A phenylalanine on one of the helices of the target, a head-tail connector protein from Anaerotignum, lay at the heart of the binding site. Leucine, methionine and alanine side chains extended it into a hydrophobic patch, bordered by charged residues. Every structure described here was computed, and every judgement of binding came from a prediction about the interface, with nothing measured.

The target sequence was: MKISDLTIEEVKLFCRAEGEAEEDILFAAIMDAGKQFIQSQTGMSEEEIDTKADLTLAFLMLAADMYENRTYTILTSGKTPNINPAASAIINQYCRIIL

The starting design, a 94-residue minibinder, was: SSRAEREVNEIIDELARAVERGEPKSIREVLRYLYDAPRDIRRLLKGGGVRDRGLLQRFYDRLRRIVNEMKRQFPDDADIIERFFQINWNAILN

Predicted structure:
């Protein structure tokens, strides 16, 4: 299961937002943000992250967090959503050590 | 602490009933249940300050039985179900 194989509808299903057609733009942004976040944290390219099935599981969890927290967080604090520890645990396995 | 334990048991009970009734119809729905329940349990345990190893083991044992049933209902997805449960359960311990 690859990130590139996930459709917006599949991500919506995981996020319990199936049938929310008006949120397609939001989910496209969430999916882009999730990919960018994993790349930023791991130092991996988009193509590289697509090769790791574990990162696809982390991606789904990030999307769920951003969907649930972005709406609330945007209204109250303006901060990025808190990352689920399970997603962070996966992503940290692929982090590059520069020093 | 006893309030946190009661609320966690309610989450596990609801998950067990949902799985027993066959409410998740796809692997995506099963994965969502395995995301929600451990996340909600973690929030309750941190909020209540619960660190009792015996209690955590009893919660794990109950969740393990539910996960085994999910794997029986979705045998082609058993490895993904197991991996996703382990990842989300280990996050409770952090």
């Amino acid at each position: 299961m690859k990130i590139s194989d996930l459709t917006i509808e599949e991500v919506k299903l995981f996020c319990r937002a199936e049938g929310e057609a008006e949120e397609d733009i939001l989910f496209a942004a969430i999916m882009d943000a999730g990919k960018q976040f994993i790349q930023s944290q791991t130092g991996m390219s988009e193509e590289e992250i697509d090769t790791k099935a574990d990162l696809t599981l982390a991606f789904l969890m990030l999307a769920a967090d951003m969907y649930e927290n972005r709406t609330y967080t945007i209204l109250t604090s303006g901060k990025t959503p808190n990352i689920n520890p399970a997603a962070s645990a996966i992503i940290n396995q692929y982090c590059r050590i520069i020093l | 602490s006893s309030r946190a334990e009661r609320e966690v048991n309610e989450i596990i009970d609801e998950l067990a009933r949902a799985v027993e009734r066959g409410e998740p119809k796809s692997i995506r729905e099963v994965l969502r249940y395995l995301y929600d329940a451990p996340r909600d349990i973690r929030r309750l345990l941190k909020g209540g300050g619960v660190r009792d190893r015996g209690l955590l083991q009893r919660f794990y044992d109950r969740l393990r039985r539910i996960v085994n049933e999910m794997k029986r209902q979705f045998p082609d997805d058993a490895d993904i179900i197991e991996r996703f449960f382990q990842i989300n359960w280990n996050a409770i311990l952090n």

The binder met the site with its second and fourth helices. Its L31, R32, Y35 and F84 surrounded target F14, while I87 and A91 lay against the helix carrying target P85, A86 and I90. Salt bridges at the rim joined binder R28 to target E10, R32 and R39 to E68, D36 to R16, and R83 to D54. Each step mutated the baseline, meaning the best design so far, and was compared with it. All mutations were in the binder.

The first step, Y35→Q, gave a poorer predicted binder. The tyrosine, on helix 2, had rested against target F14, M61, A64 and N84 and formed a hydrogen bond with D65. Glutamine can also form hydrogen bonds but has no ring to cover such a surface. The variant could not be placed reliably on the target, so its own contacts were unknown.

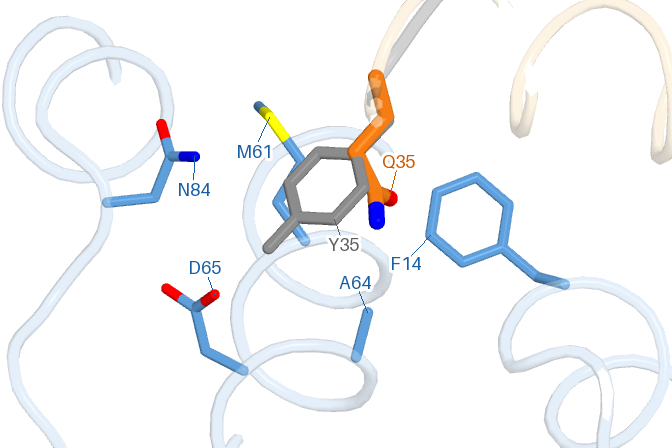
Y35→Q laid onto the earlier design's pose, with the old side chain in gray, the new one in orange, and target F14, M61, A64, D65 and N84 in blue. In every panel, a dashed line is a polar contact in that particular model; a bond that most other predictions lack is treated as absent in the text.

Y35→M, R83→E and A91→R together also scored below the baseline. The binding mode was again uncertain. The set removed the tyrosine, put an acid where R83 had paired with target D54, and brought a long, charged side chain up to target P85 and A86. Any of these could have contributed.

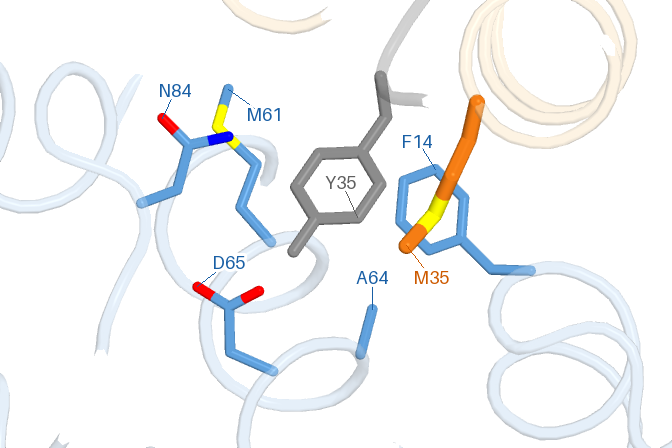
Y35→M beside target F14, M61, A64, D65 and N84.

The combination of E20→A, F84→M and I92→V scored far above the starting design and became the baseline. Positions 20 and 92 had no consistent contact with the target before or after. M84, on helix 4, touched the same target residues as the phenylalanine: F14, L57 and M61. Nearby, binder L31 and R83 gained contact with target L57, and R83 formed a hydrogen bond with Q93. A flexible methionine may have let the helices settle more closely, although its effect was not separated from that of the other two mutations.

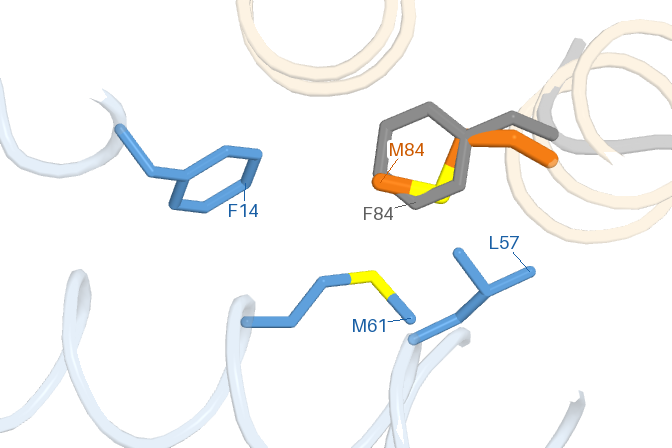
F84→M among target F14, L57 and M61.

I80→L was predicted to be tolerated, with no clear gain, and was not retained. The leucine, on helix 4, kept the contact with target L57 and also reached M1. Binder I87 picked up target A89, while R83 lost some packing against D54. Either hydrophobic isomer appeared to suit this edge of the patch.

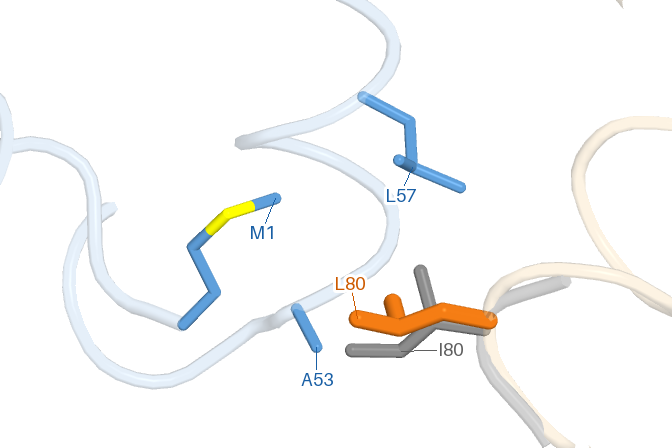
I80→L near target M1, A53 and L57.

With E29→D, the design scored level with the baseline, which stayed in place. The glutamate on helix 2 had only grazed target L13, and the shorter aspartate made no lasting contact. Binder M84 also lost its contact with target F14, at no evident cost.

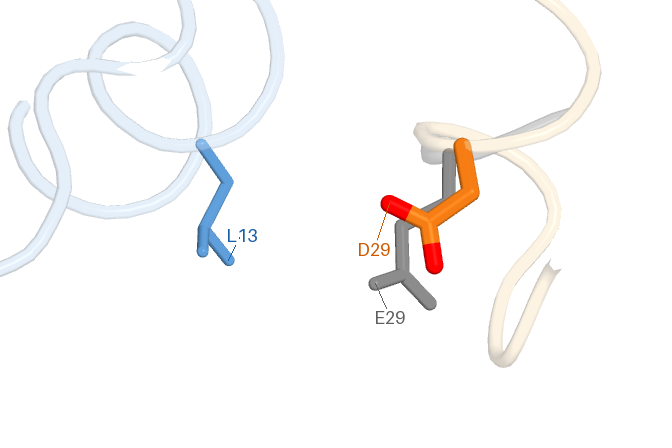
E29→D beside target L13.

Y33→F, R42→Y and L45→V, all on helix 2, produced a far poorer predicted binder. The light contact between Y33 and target R16 disappeared, as did the packing of R42 against target P85. Position 45 did not engage the target in either form. These small losses did not readily explain so large a drop.

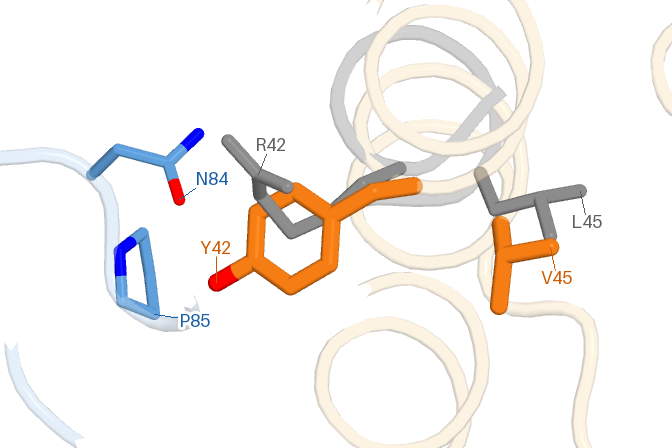
R42→Y and L45→V, shown with target N84 and P85.

Y35→E was predicted to be severely damaging, and the variant had no dependable position on the target. Glutamate in place of the ring would bring a negative charge close to target D65 and to the nonpolar F14, M61 and A64. Repulsion and the cost of burying a charge were both plausible causes.

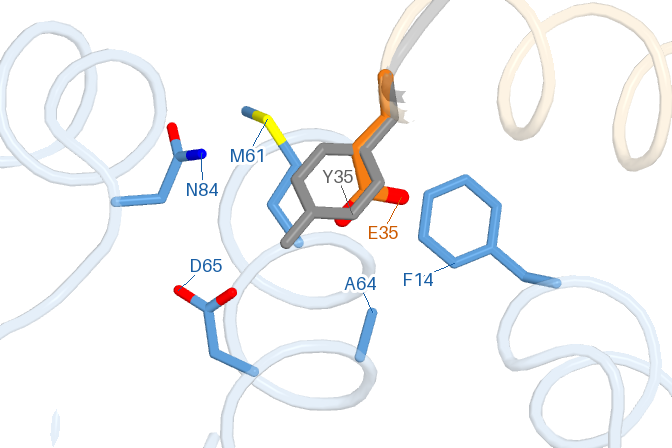
Y35→E laid onto the earlier design's pose, with target F14, M61, A64, D65 and N84.

Y35→L scored below the baseline. Leucine still touched target F14 and M61, but it lost A64, N84 and the hydrogen bond to D65. A new contact between binder I87 and target A89 did not compensate. Hydrophobic character alone seemed insufficient at this partly polar spot.

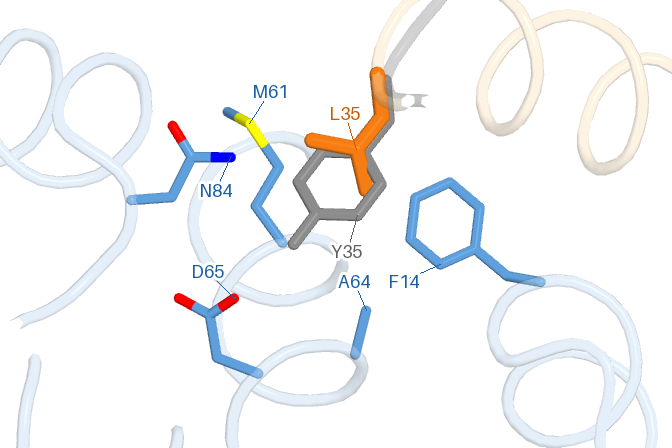
Y35→L against target F14, M61, A64, D65 and N84.

A poorer predicted binder also resulted from D36→I. The aspartate on helix 2 had formed a salt bridge with target R16, despite lying near the like-charged E68. Isoleucine made no persistent contact, and the bridge from binder R32 to target E68 vanished too. The aspartate's part in this network of charges apparently outweighed any repulsion.

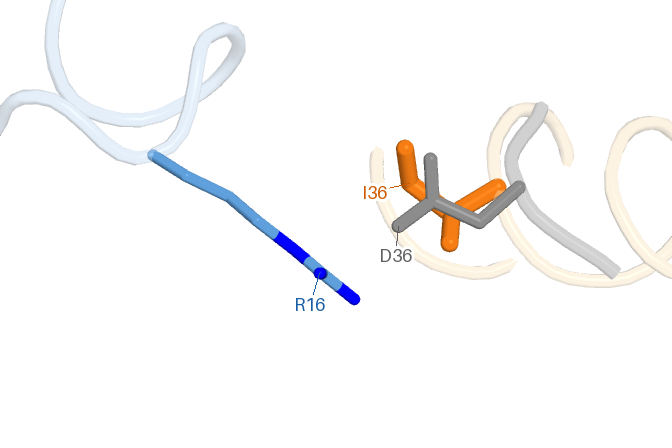
D36→I next to target R16.

Y35→S left the predicted binding essentially unchanged and was not adopted. The small serine touched target M61 and formed a hydrogen bond with N84. Target D65, having lost the tyrosine, paired with binder R39, and binder R32 gained a hydrogen bond to the backbone of target C15. Against this, binder R83 lost its packing with D54 and its bond to Q93, and binder E29 came near the like-charged target E18. The ring was therefore dispensable, perhaps because serine offered a hydrogen bond of its own and left room for neighbours to rearrange, which the larger replacements may not have done.

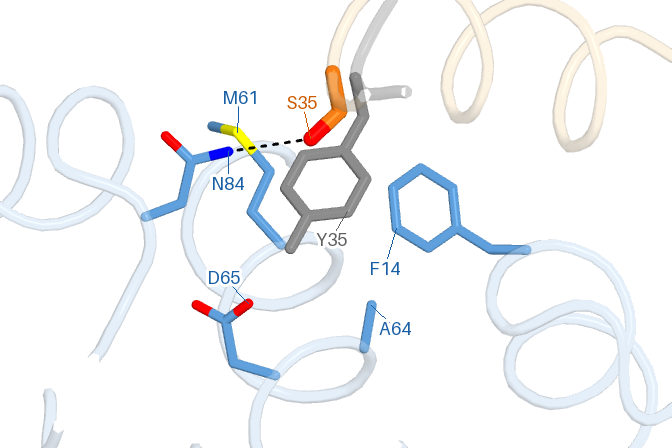
Y35→S with target F14, M61, A64, D65 and N84.

A91→K scored far below the baseline. The alanine on helix 4 had sat against target P85 and A86, and with lysine no trustworthy complex emerged. There was probably too little room for a long, charged side chain, a reading consistent with the earlier set that contained A91→R.

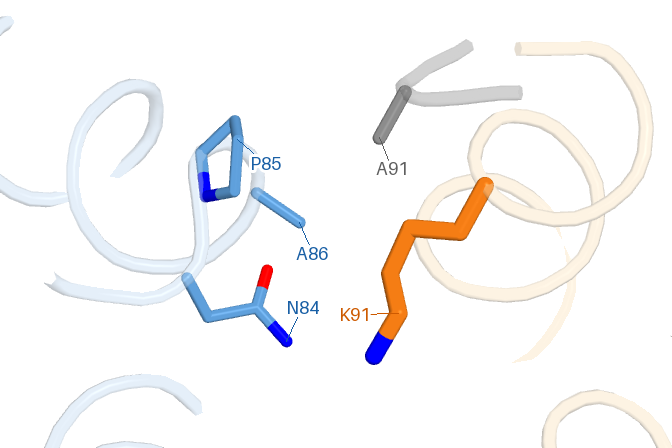
A91→K facing target N84, P85 and A86.

N88→L was likewise predicted to be highly damaging, leaving the binder's placement unresolved. The asparagine on helix 4 had merely brushed target M61, N84 and A86, so its contacts gave little explanation. Its polar amide may have suited the confined space between the chains better than a branched hydrocarbon.

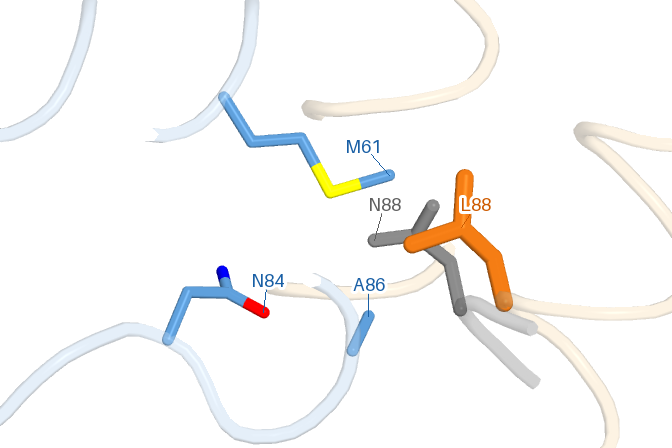
N88→L near target M61, N84 and A86.

On its own, R42→Y scored about the same as the baseline and was not kept. The contact with target P85 was lost, and binder Y35 no longer touched N84. Binder I87 gained target A89, and D36 drew away from target E68. The arginine thus seemed to contribute little, which pointed to Y33→F, L45→V or an effect of the combination as the source of the earlier large drop.

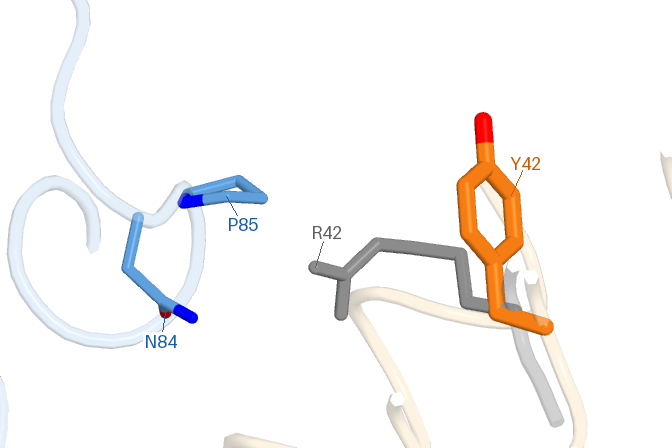
R42→Y with target N84 and P85.

R32→W made the design a poorer predicted binder. Besides lying against target F14 and R16, the arginine on helix 2 had donated a hydrogen bond to the F14 backbone and formed a salt bridge with E68. Tryptophan covered F14, C15 and R16 but made neither polar interaction. The bridge from binder D36 to target R16 and the contact of Y35 with N84 also went. Arginine's polar links appeared to be worth more than aromatic bulk, even beside the positive charge of R16.

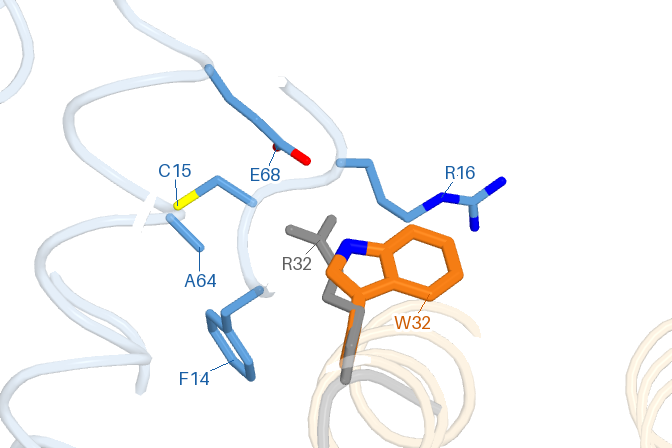
R32→W among target F14, C15, R16, A64 and E68.

The mutation R83→N was predicted to be damaging. From helix 4, the arginine had lain along target D54 and L57, forming a salt bridge with the former and a hydrogen bond with Q93. Asparagine retained only a faint contact with L57, presumably because it lacked both the reach and the charge.

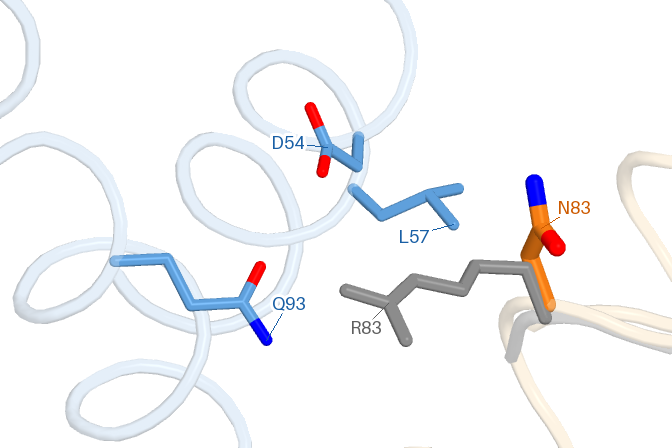
R83→N with target D54, L57 and Q93.

Combined, E29→D, R83→N and N88→S scored far below the baseline, and no binding mode could be assigned with confidence. Individually, E29→D had been neutral and R83→N had caused a smaller loss. The additional damage suggested that position 88 was sensitive to serine as well as leucine, although N88→S was never examined alone.

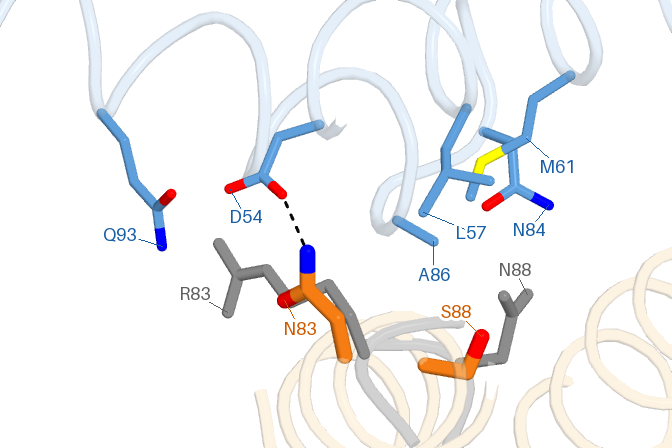
R83→N and N88→S, shown with target D54, L57, M61, N84, A86 and Q93.

I87→V gave a better predicted binder and was carried forward as the baseline. Valine, one carbon smaller, kept the contacts from helix 4 to target A86 and I90. The only other change was that binder R42 left target P85. The contacts did not account for the gain, though the smaller side chain may have fitted more easily against the target helix.

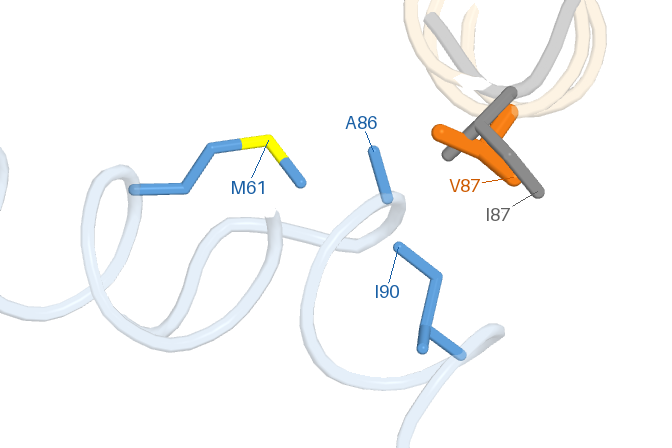
I87→V beside target M61, A86 and I90.

L31→Y scored far below this new baseline. Like the leucine on helix 2, the tyrosine touched target F14 and L57, and both it and binder R28 now reached target M1. Binder R32, however, moved its backbone hydrogen bond from target F14 to L13 and lost its salt bridge with E68, while D36 shifted away from E68. The larger ring appeared to have displaced helix 2, adding contacts at the expense of better ones.

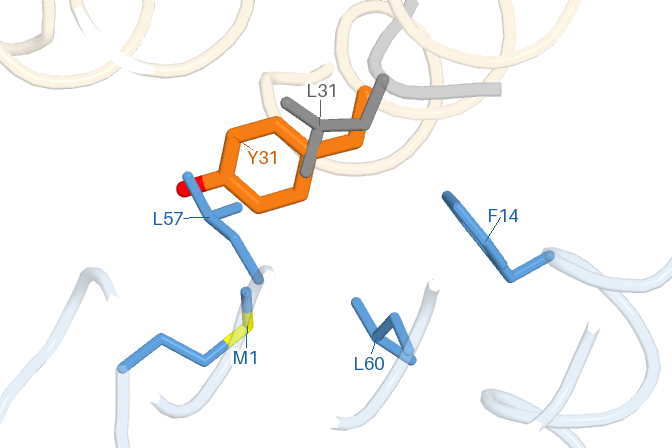
L31→Y among target M1, F14, L57 and L60.

R28→I was predicted to be advantageous and entered the baseline. The arginine on helix 2 had lain against target E10 and L13 and formed a salt bridge with E10. Isoleucine gave up the bridge, kept both packing contacts and added F14. Extending the hydrophobic cover over F14 seemed to be worth more than an ion pair at the rim.

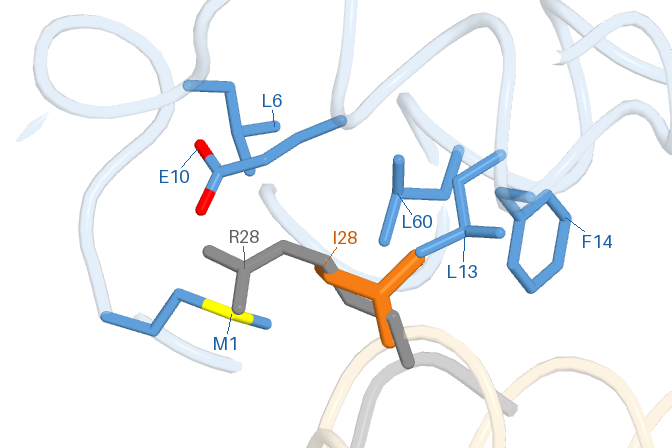
R28→I with target M1, L6, E10, L13, F14 and L60.

The best design overall carried E20→A, R28→I, F84→M, I87→V and I92→V. It scored far above the starting design, and its interface was predicted with confidence.

Its sequence was: SSRAEREVNEIIDELARAVARGEPKSIIEVLRYLYDAPRDIRRLLKGGGVRDRGLLQRFYDRLRRIVNEMKRQFPDDADIIERMFQVNWNAVLN

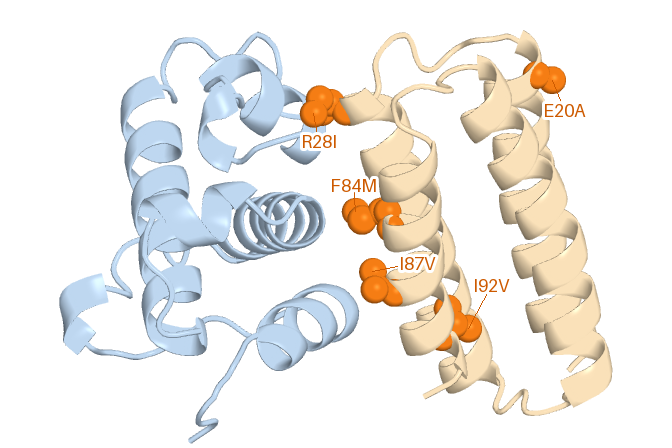
The final complex, with the target in pale blue, the binder in pale orange and the side chains that differ from the start as orange spheres.

Taken together, the predictions favored a binder that covered target F14 and the neighbouring L13, L57 and M61 with medium-sized hydrophobic side chains: isoleucine at 28, leucine at 31, isoleucine or leucine at 80, and methionine at 84, the last supported only as part of a combination. Against target P85, A86 and I90 they favored small residues, with valine at 87 and alanine at 91, and asparagine retained at 88. Position 35 was best served by tyrosine or serine, each with a hydroxyl that found a partner on the target. At the rim, the preferred pairings were binder R32 with target E68 and the F14 backbone, D36 with R16, and R83 with D54 and Q93; R39 also bridged to E68 but was never varied. Positions 29 and 42 accepted the single substitutions tried. The predictions argued against bulk at 31, lysine at 91, leucine at 88, glutamine, leucine and especially glutamate at 35, and the replacement of the charged side chains at 32, 36 or 83 with neutral ones.